# Redesigning an antibody Fv against a DUF3263 protein

The target is a DUF3263 domain-containing protein from Actinomycetota.

Target sequence: MTDLDTVPLTDRDRAILDFERSWWTRGGVKETAIGEELELSASRYYALLAEIMDMPAAMDHDPLLVRRLRRLRDARRRSRAAGAEAARDADAGGRP

Starting Fv, with each chain numbered sequentially: VH: QVQLQQSGAEVMKPGASVKISCKGTGYIFTDSFMEWVKQRPGHGLERIGEINPENGVPNYNEKFRGKATFTADKSSKTAYMQLSSLTSEDSAVYYCARIPVGGISMDYWGQGTSVTVSS VL: DVLMTQTPLSLPVSLGDQASISCRSSQSLQYRRGNNFLEWYLQKPGQSPKLLIYKASTRASGVPDRFSGSGSGTDFTLKISRVEAEDLGVYYCFQSLKLPGTFGGGTKLEIK

Every structure and effect on binding described here comes from computation rather than experiment.

## 1. Heavy-chain Val101 and Ile104

Heavy-chain Val101Ile with Ile104Leu is predicted to preserve the affinity of the starting Fv, our first incumbent. Ile101 rests against target Tyr46 as valine does, and Leu104 keeps the hydrogen bond to target Arg44. That bond uses the antibody's backbone, so it need not depend on the side chain. The incumbent stays.

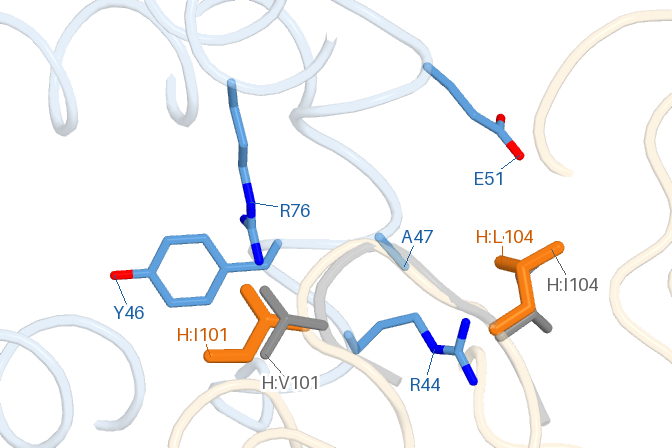
Heavy-chain Val101Ile and Ile104Leu near target Arg44 and Tyr46, with old side chains gray, new ones orange and target residues blue. Dashes in these pictures mark polar contacts in a single prediction; the description keeps to bonds found in a majority of the models.

## 2. Heavy-chain Glu50 and Ile104

Heavy-chain Glu50Tyr with Ile104Glu makes little difference to predicted binding. Glu50 hydrogen-bonds to the target's Ser43 side chain and its backbone at Ala42 and Ser43. Tyrosine keeps only the Ala42 bond but lies against target Ser41 and Ala42. Glu104 adds a salt bridge to target Arg44, while heavy-chain Asn55 loses its bond to target Glu31. Gains and losses may cancel, and neither replacement is kept.

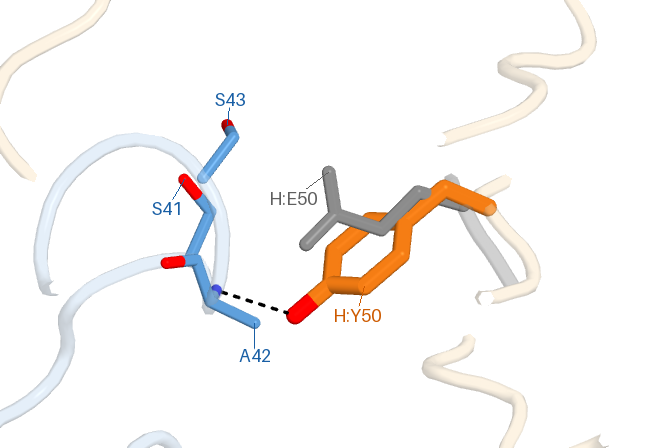
Heavy-chain Glu50Tyr beside target Ser41, Ala42 and Ser43.

## 3. Light-chain Tyr31 and Phe37

Light-chain Tyr31Gly with Phe37Ile makes for a far worse predicted binder. In the incumbent, Tyr31 contacts target Arg12, Asp13 and Leu48 and hydrogen-bonds to Asp13, while Phe37 covers target Arg44 and Leu48. The new design cannot be placed reliably on the target and is dropped. Removing both rings plausibly strips away the cover around Leu48.

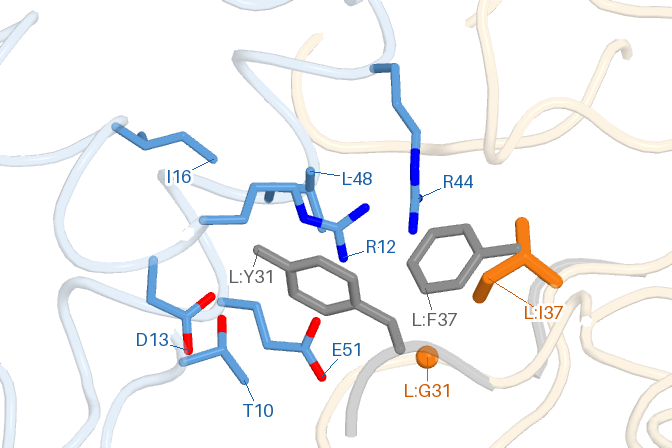
Light-chain Tyr31Gly and Phe37Ile with target Arg12, Asp13, Arg44 and Leu48.

## 4. Light-chain Arg32 and Glu39

The modelled effect of light-chain Arg32Ile with Glu39Asp is a large reduction in binding. Arg32 forms salt bridges with target Asp13 and Glu51. Isoleucine touches target Glu51, Ile52 and Met55 but has no charge to offer this acidic patch. Light-chain Glu39 only grazes target Arg44, and aspartate makes no lasting contact. The lost salt bridges are a likely cost, though the replacements are not separated. The incumbent stands.

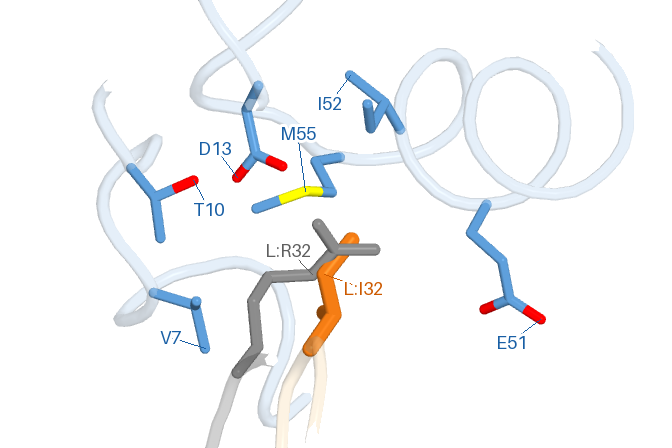
Light-chain Arg32Ile among target Asp13, Glu51, Ile52 and Met55.

## 5. Heavy-chain Val101 and Ile104, light-chain Gly101

Should heavy-chain Val101Ile and Ile104Leu be combined with light-chain Gly101Glu, recognition of the target is expected to improve. The heavy-chain pair behaves as in design 1, where it is neutral, so the gain points to the glutamate. It hydrogen-bonds to target Ser41, which glycine has no side chain to reach. Light-chain Tyr31 also gains bonds to target Thr10 and the Asp13 backbone. All three replacements enter the new incumbent.

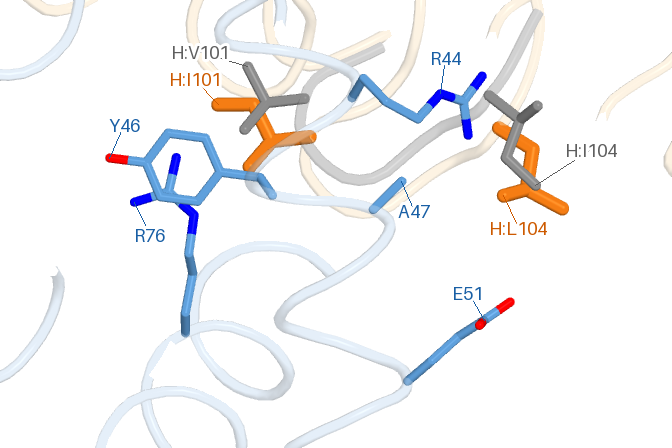
Heavy-chain Val101Ile and Ile104Leu near target Arg44, Tyr46 and Ala47.

## 6. Heavy-chain Asp31 and light-chain Glu39

In silico, the predicted affinity of the design with heavy-chain Asp31Gln and light-chain Glu39Asp declines relative to the incumbent. Gln31 still touches target Arg80 but removes a negative charge beside it. In the current incumbent, light-chain Glu39 forms a salt bridge with target Arg44, which the shorter aspartate fails to make. Either change could weaken attraction to the target's arginines, and neither is retained.

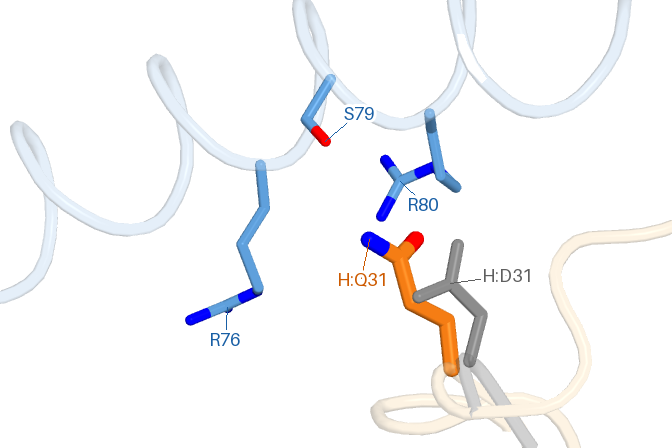
Heavy-chain Asp31Gln near target Arg76, Ser79 and Arg80.

## 7. Heavy-chain Glu50 and light-chain Leu99

Heavy-chain Glu50Asp with light-chain Leu99Ser is predicted to reduce affinity sharply. The model finds no dependable binding arrangement, so only the old contacts can guide us. Aspartate may be too short for the bonds Glu50 makes to target Ala42 and Ser43, and serine offers little of the surface Leu99 lays over target Glu39, Leu40 and Ser41. The incumbent remains.

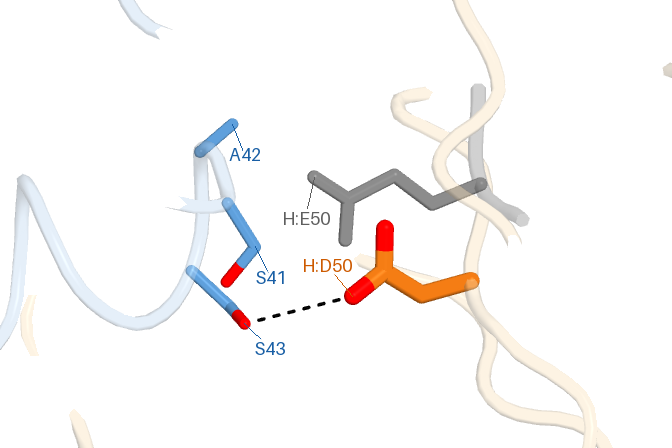
Heavy-chain Glu50Asp beside target Ser41, Ala42 and Ser43.

## 8. Heavy-chain Ile99 and Ile101, light-chain Glu39

Combining heavy-chain Ile99His and Ile101Phe with light-chain Glu39Gln is expected to impair binding. His99 maintains contact with target Ser43, but Phe101 only brushes target Tyr46, despite being larger than isoleucine. Neutral Gln39 loses the salt bridge to target Arg44, although light-chain Glu101 forms one instead. A poorer fit at Tyr46 may contribute, and the design is set aside.

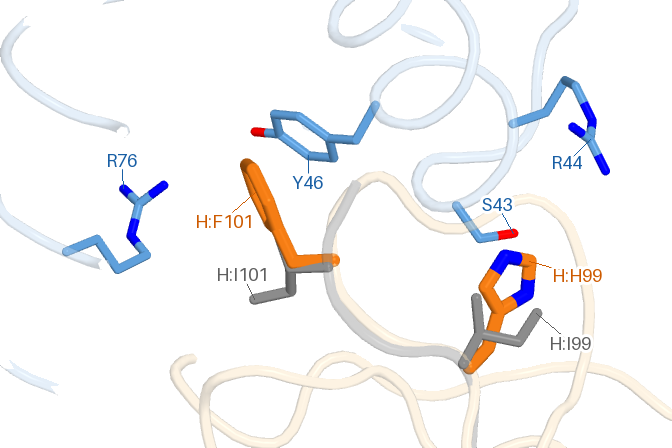
Heavy-chain Ile99His and Ile101Phe with target Ser43, Arg44 and Tyr46.

## 9. Heavy-chain Tyr27 and Glu50, light-chain Arg32

Heavy-chain Tyr27Val and Glu50Asn with light-chain Arg32Tyr make for a much weaker binder in the model. No trustworthy complex emerges. Tyr27 has no regular target contact to lose, but Asn50 shortens the side chain that reaches target Ala42 and Ser43, and Tyr32 removes the charge facing target Asp13 and Glu51. Both are plausible causes, and the incumbent is unchanged.

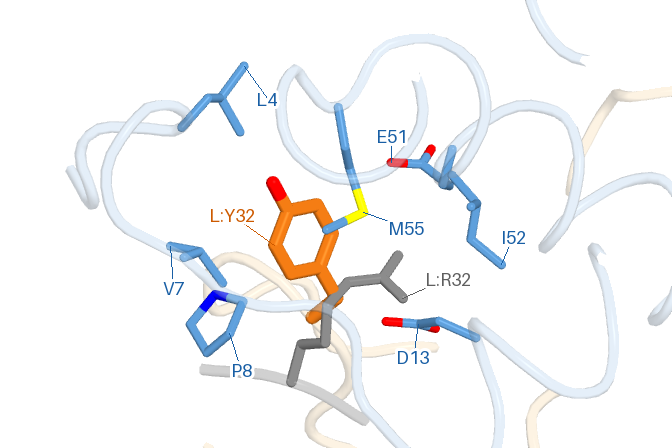
Light-chain Arg32Tyr near target Asp13, Glu51 and Met55.

## 10. Heavy-chain Tyr27 and Ile28, light-chain Tyr31

The computed effect of heavy-chain Tyr27Lys and Ile28Phe with light-chain Tyr31Glu is a reduction in binding. Position 27 stays clear of the target, and Phe28 loses isoleucine's contact with target Arg80. Light-chain Glu31 keeps a bond to target Thr10 and gains a salt bridge with Arg12, but gives up Leu48 and brings its negative charge close to Asp13. Repulsion and lost packing may outweigh the new bridge. None is carried forward.

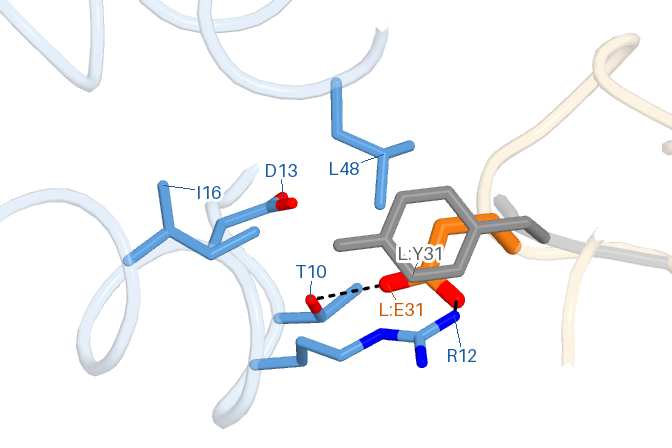
Light-chain Tyr31Glu among target Thr10, Arg12, Asp13 and Leu48.

## 11. Light-chain Tyr31 and Asn35

With light-chain Tyr31Lys and Asn35Gln, recognition is expected to deteriorate greatly. Lys31 forms a salt bridge with target Asp13 and touches Leu48, but loses tyrosine's contacts with Thr10 and Arg12. Gln35 hydrogen-bonds to target Glu51, which asparagine scarcely reaches. Meanwhile, light-chain Arg32 and Glu39 lose their bridges to target Glu51 and Arg44, respectively. A complementary charge seems a poor substitute for tyrosine's broad fit, and the incumbent holds.

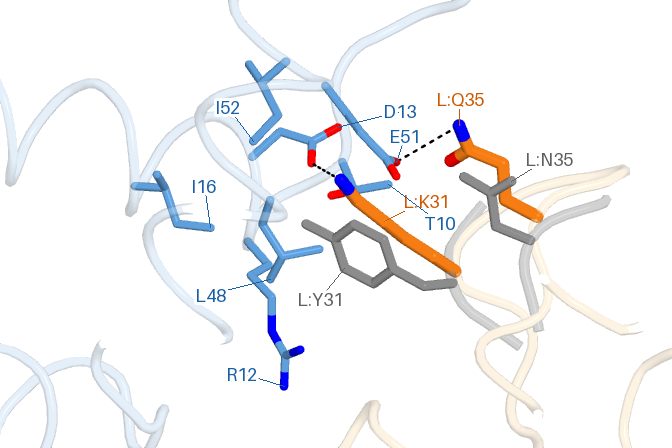
Light-chain Tyr31Lys and Asn35Gln near target Asp13, Leu48 and Glu51.

## 12. Heavy-chain Ile99 and Gly102

In silico, the predicted affinity of the heavy-chain Ile99Asn and Gly102Leu design falls far below the incumbent's. Asn99 trades packing against target Ser43 for a hydrogen bond. Gly102 skims target Tyr46, Ala47 and Ala50, whereas leucine skims only Ala50, and neighboring Ile101 loses its hold on Tyr46. A bulky residue in place of flexible glycine may displace the loop, though Asn99 could share the blame. Both are discarded.

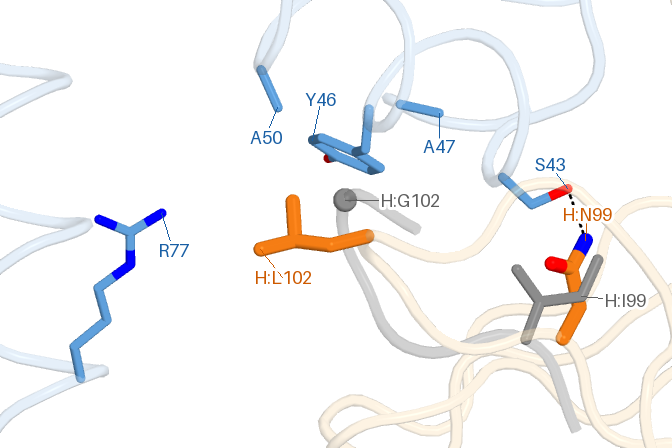
Heavy-chain Ile99Asn and Gly102Leu beside target Ser43, Tyr46, Ala47 and Ala50.

## 13. Heavy-chain Phe33 and light-chain Leu99

Heavy-chain Phe33Leu with light-chain Leu99Arg is predicted to reduce affinity greatly. Leu33 retains target Ala42 and Ser43 but misses Tyr46, which the ring reaches. Arg99 touches only Leu40 of the target's Glu39 to Ser41 stretch. Light-chain Phe37 and Glu39 also lose contact with target Arg44. The fit appears to loosen across the center of the interface, and the incumbent stays.

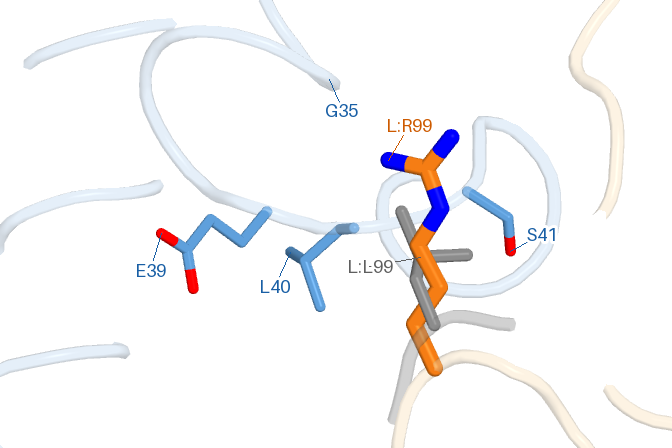
Light-chain Leu99Arg beside target Gly35, Glu39, Leu40 and Ser41.

## 14. Heavy-chain Pro100 and light-chain Asn35

Heavy-chain Pro100Leu with light-chain Asn35Leu is expected to improve binding. Pro100 makes no consistent contact, whereas leucine lies against target Arg80. Adjacent Ile101 now touches target Arg76 and bonds to Arg80 through its own backbone, perhaps because removing proline frees the loop. Leu35 settles against target Glu51, although light-chain Arg32 loses its bridge there. The credit cannot be divided, and both replacements join the incumbent.

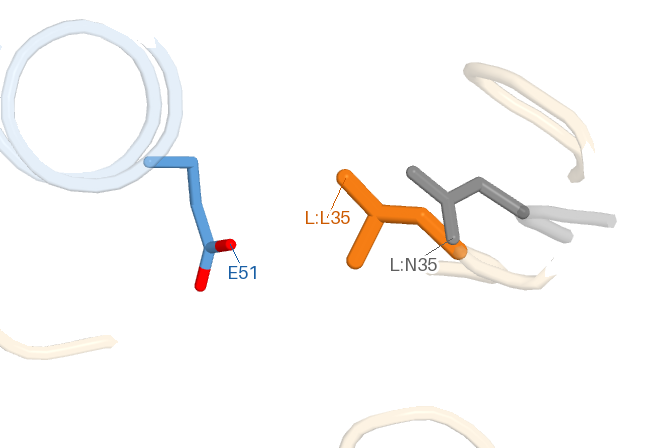
Light-chain Asn35Leu beside target Glu51.

## 15. Heavy-chain Asn52 and Pro53

Heavy-chain Asn52Phe with Pro53Leu makes for a better predicted binder. Phe52 gives up asparagine's hydrogen bond to target Glu31 and instead lies against both Glu31 and Tyr46, suggesting that broad ring contact suits this spot. Neither residue at position 53 engages the target, though the replacement could reshape the loop. Light-chain Phe37 regains contact with target Arg44, while Leu35 loses target Glu51. This design becomes the incumbent.

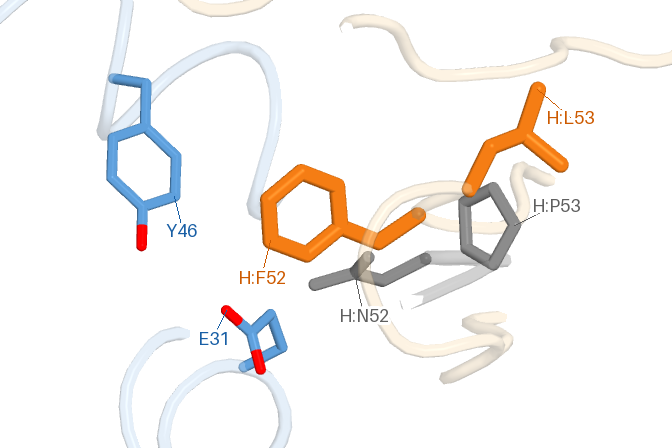
Heavy-chain Asn52Phe and Pro53Leu near target Glu31 and Tyr46.

## 16. Heavy-chain Asn55 and Leu104

The modelled effect of heavy-chain Asn55His with Leu104Phe is about neutral. His55 keeps the hydrogen bond to target Glu31 and adds packing there. Phe104 preserves the backbone bond to target Arg44 and the contact with Ala47, and extends to Glu51. Heavy-chain Glu54 gains a salt bridge with target Arg76, while light-chain Ser96 loses its backbone bond to Arg44. The contacts do not explain why these additions bring no gain. The incumbent stays.

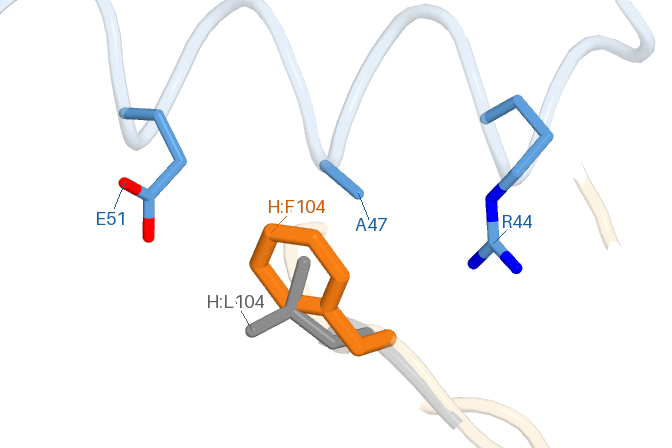
Heavy-chain Leu104Phe near target Arg44, Ala47 and Glu51.

## The resulting antibody

Design 15 is the best overall, with a confidently modelled interface and far better predicted binding than the start. It carries heavy-chain Asn52Phe, Pro53Leu, Pro100Leu, Val101Ile and Ile104Leu, and light-chain Asn35Leu and Gly101Glu.

Final sequence: VH: QVQLQQSGAEVMKPGASVKISCKGTGYIFTDSFMEWVKQRPGHGLERIGEIFLENGVPNYNEKFRGKATFTADKSSKTAYMQLSSLTSEDSAVYYCARILIGGLSMDYWGQGTSVTVSS VL: DVLMTQTPLSLPVSLGDQASISCRSSQSLQYRRGLNFLEWYLQKPGQSPKLLIYKASTRASGVPDRFSGSGSGTDFTLKISRVEAEDLGVYYCFQSLKLPETFGGGTKLEIK

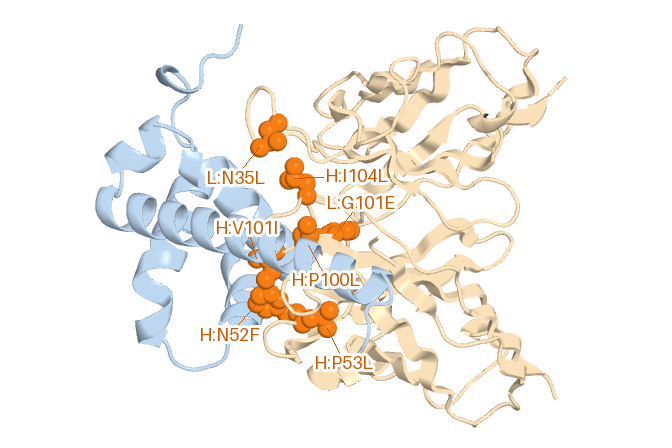
The final complex, with the target pale blue, the antibody pale orange and side chains that differ from the start shown as orange spheres.

## What this target asks of a binder

Because replacements come in groups, most preferences are inferences. Around target Ser41 to Tyr46, the predictions favor polar side chains with enough reach: heavy-chain Glu50, where tyrosine seems tolerable, and light-chain Glu101. Hydrophobic residues surround them, with heavy-chain Phe33, Phe52 and Ile101 on Tyr46, heavy-chain Ile99 on Ser43, and light-chain Leu99 along the adjoining target loop. Heavy-chain position 104 bonds to target Arg44 through its backbone and accepts varied side chains.

Around target Asp13, Leu48 and Glu51, they favor rings at light-chain Tyr31 and Phe37, with positive charge at light-chain Arg32 and Lys55. Target Arg76 and Arg80 suit an acid at heavy-chain Asp31, which bridges both in the final model, alongside aliphatic contact from heavy-chain Leu100 and Ile101.

The predictions argue against shortening heavy-chain Glu50, adding bulk at heavy-chain Gly102, or replacing light-chain Tyr31, Arg32, Glu39 or Leu99. Above all, they discourage trading a broad, close fit for an isolated hydrogen bond or salt bridge.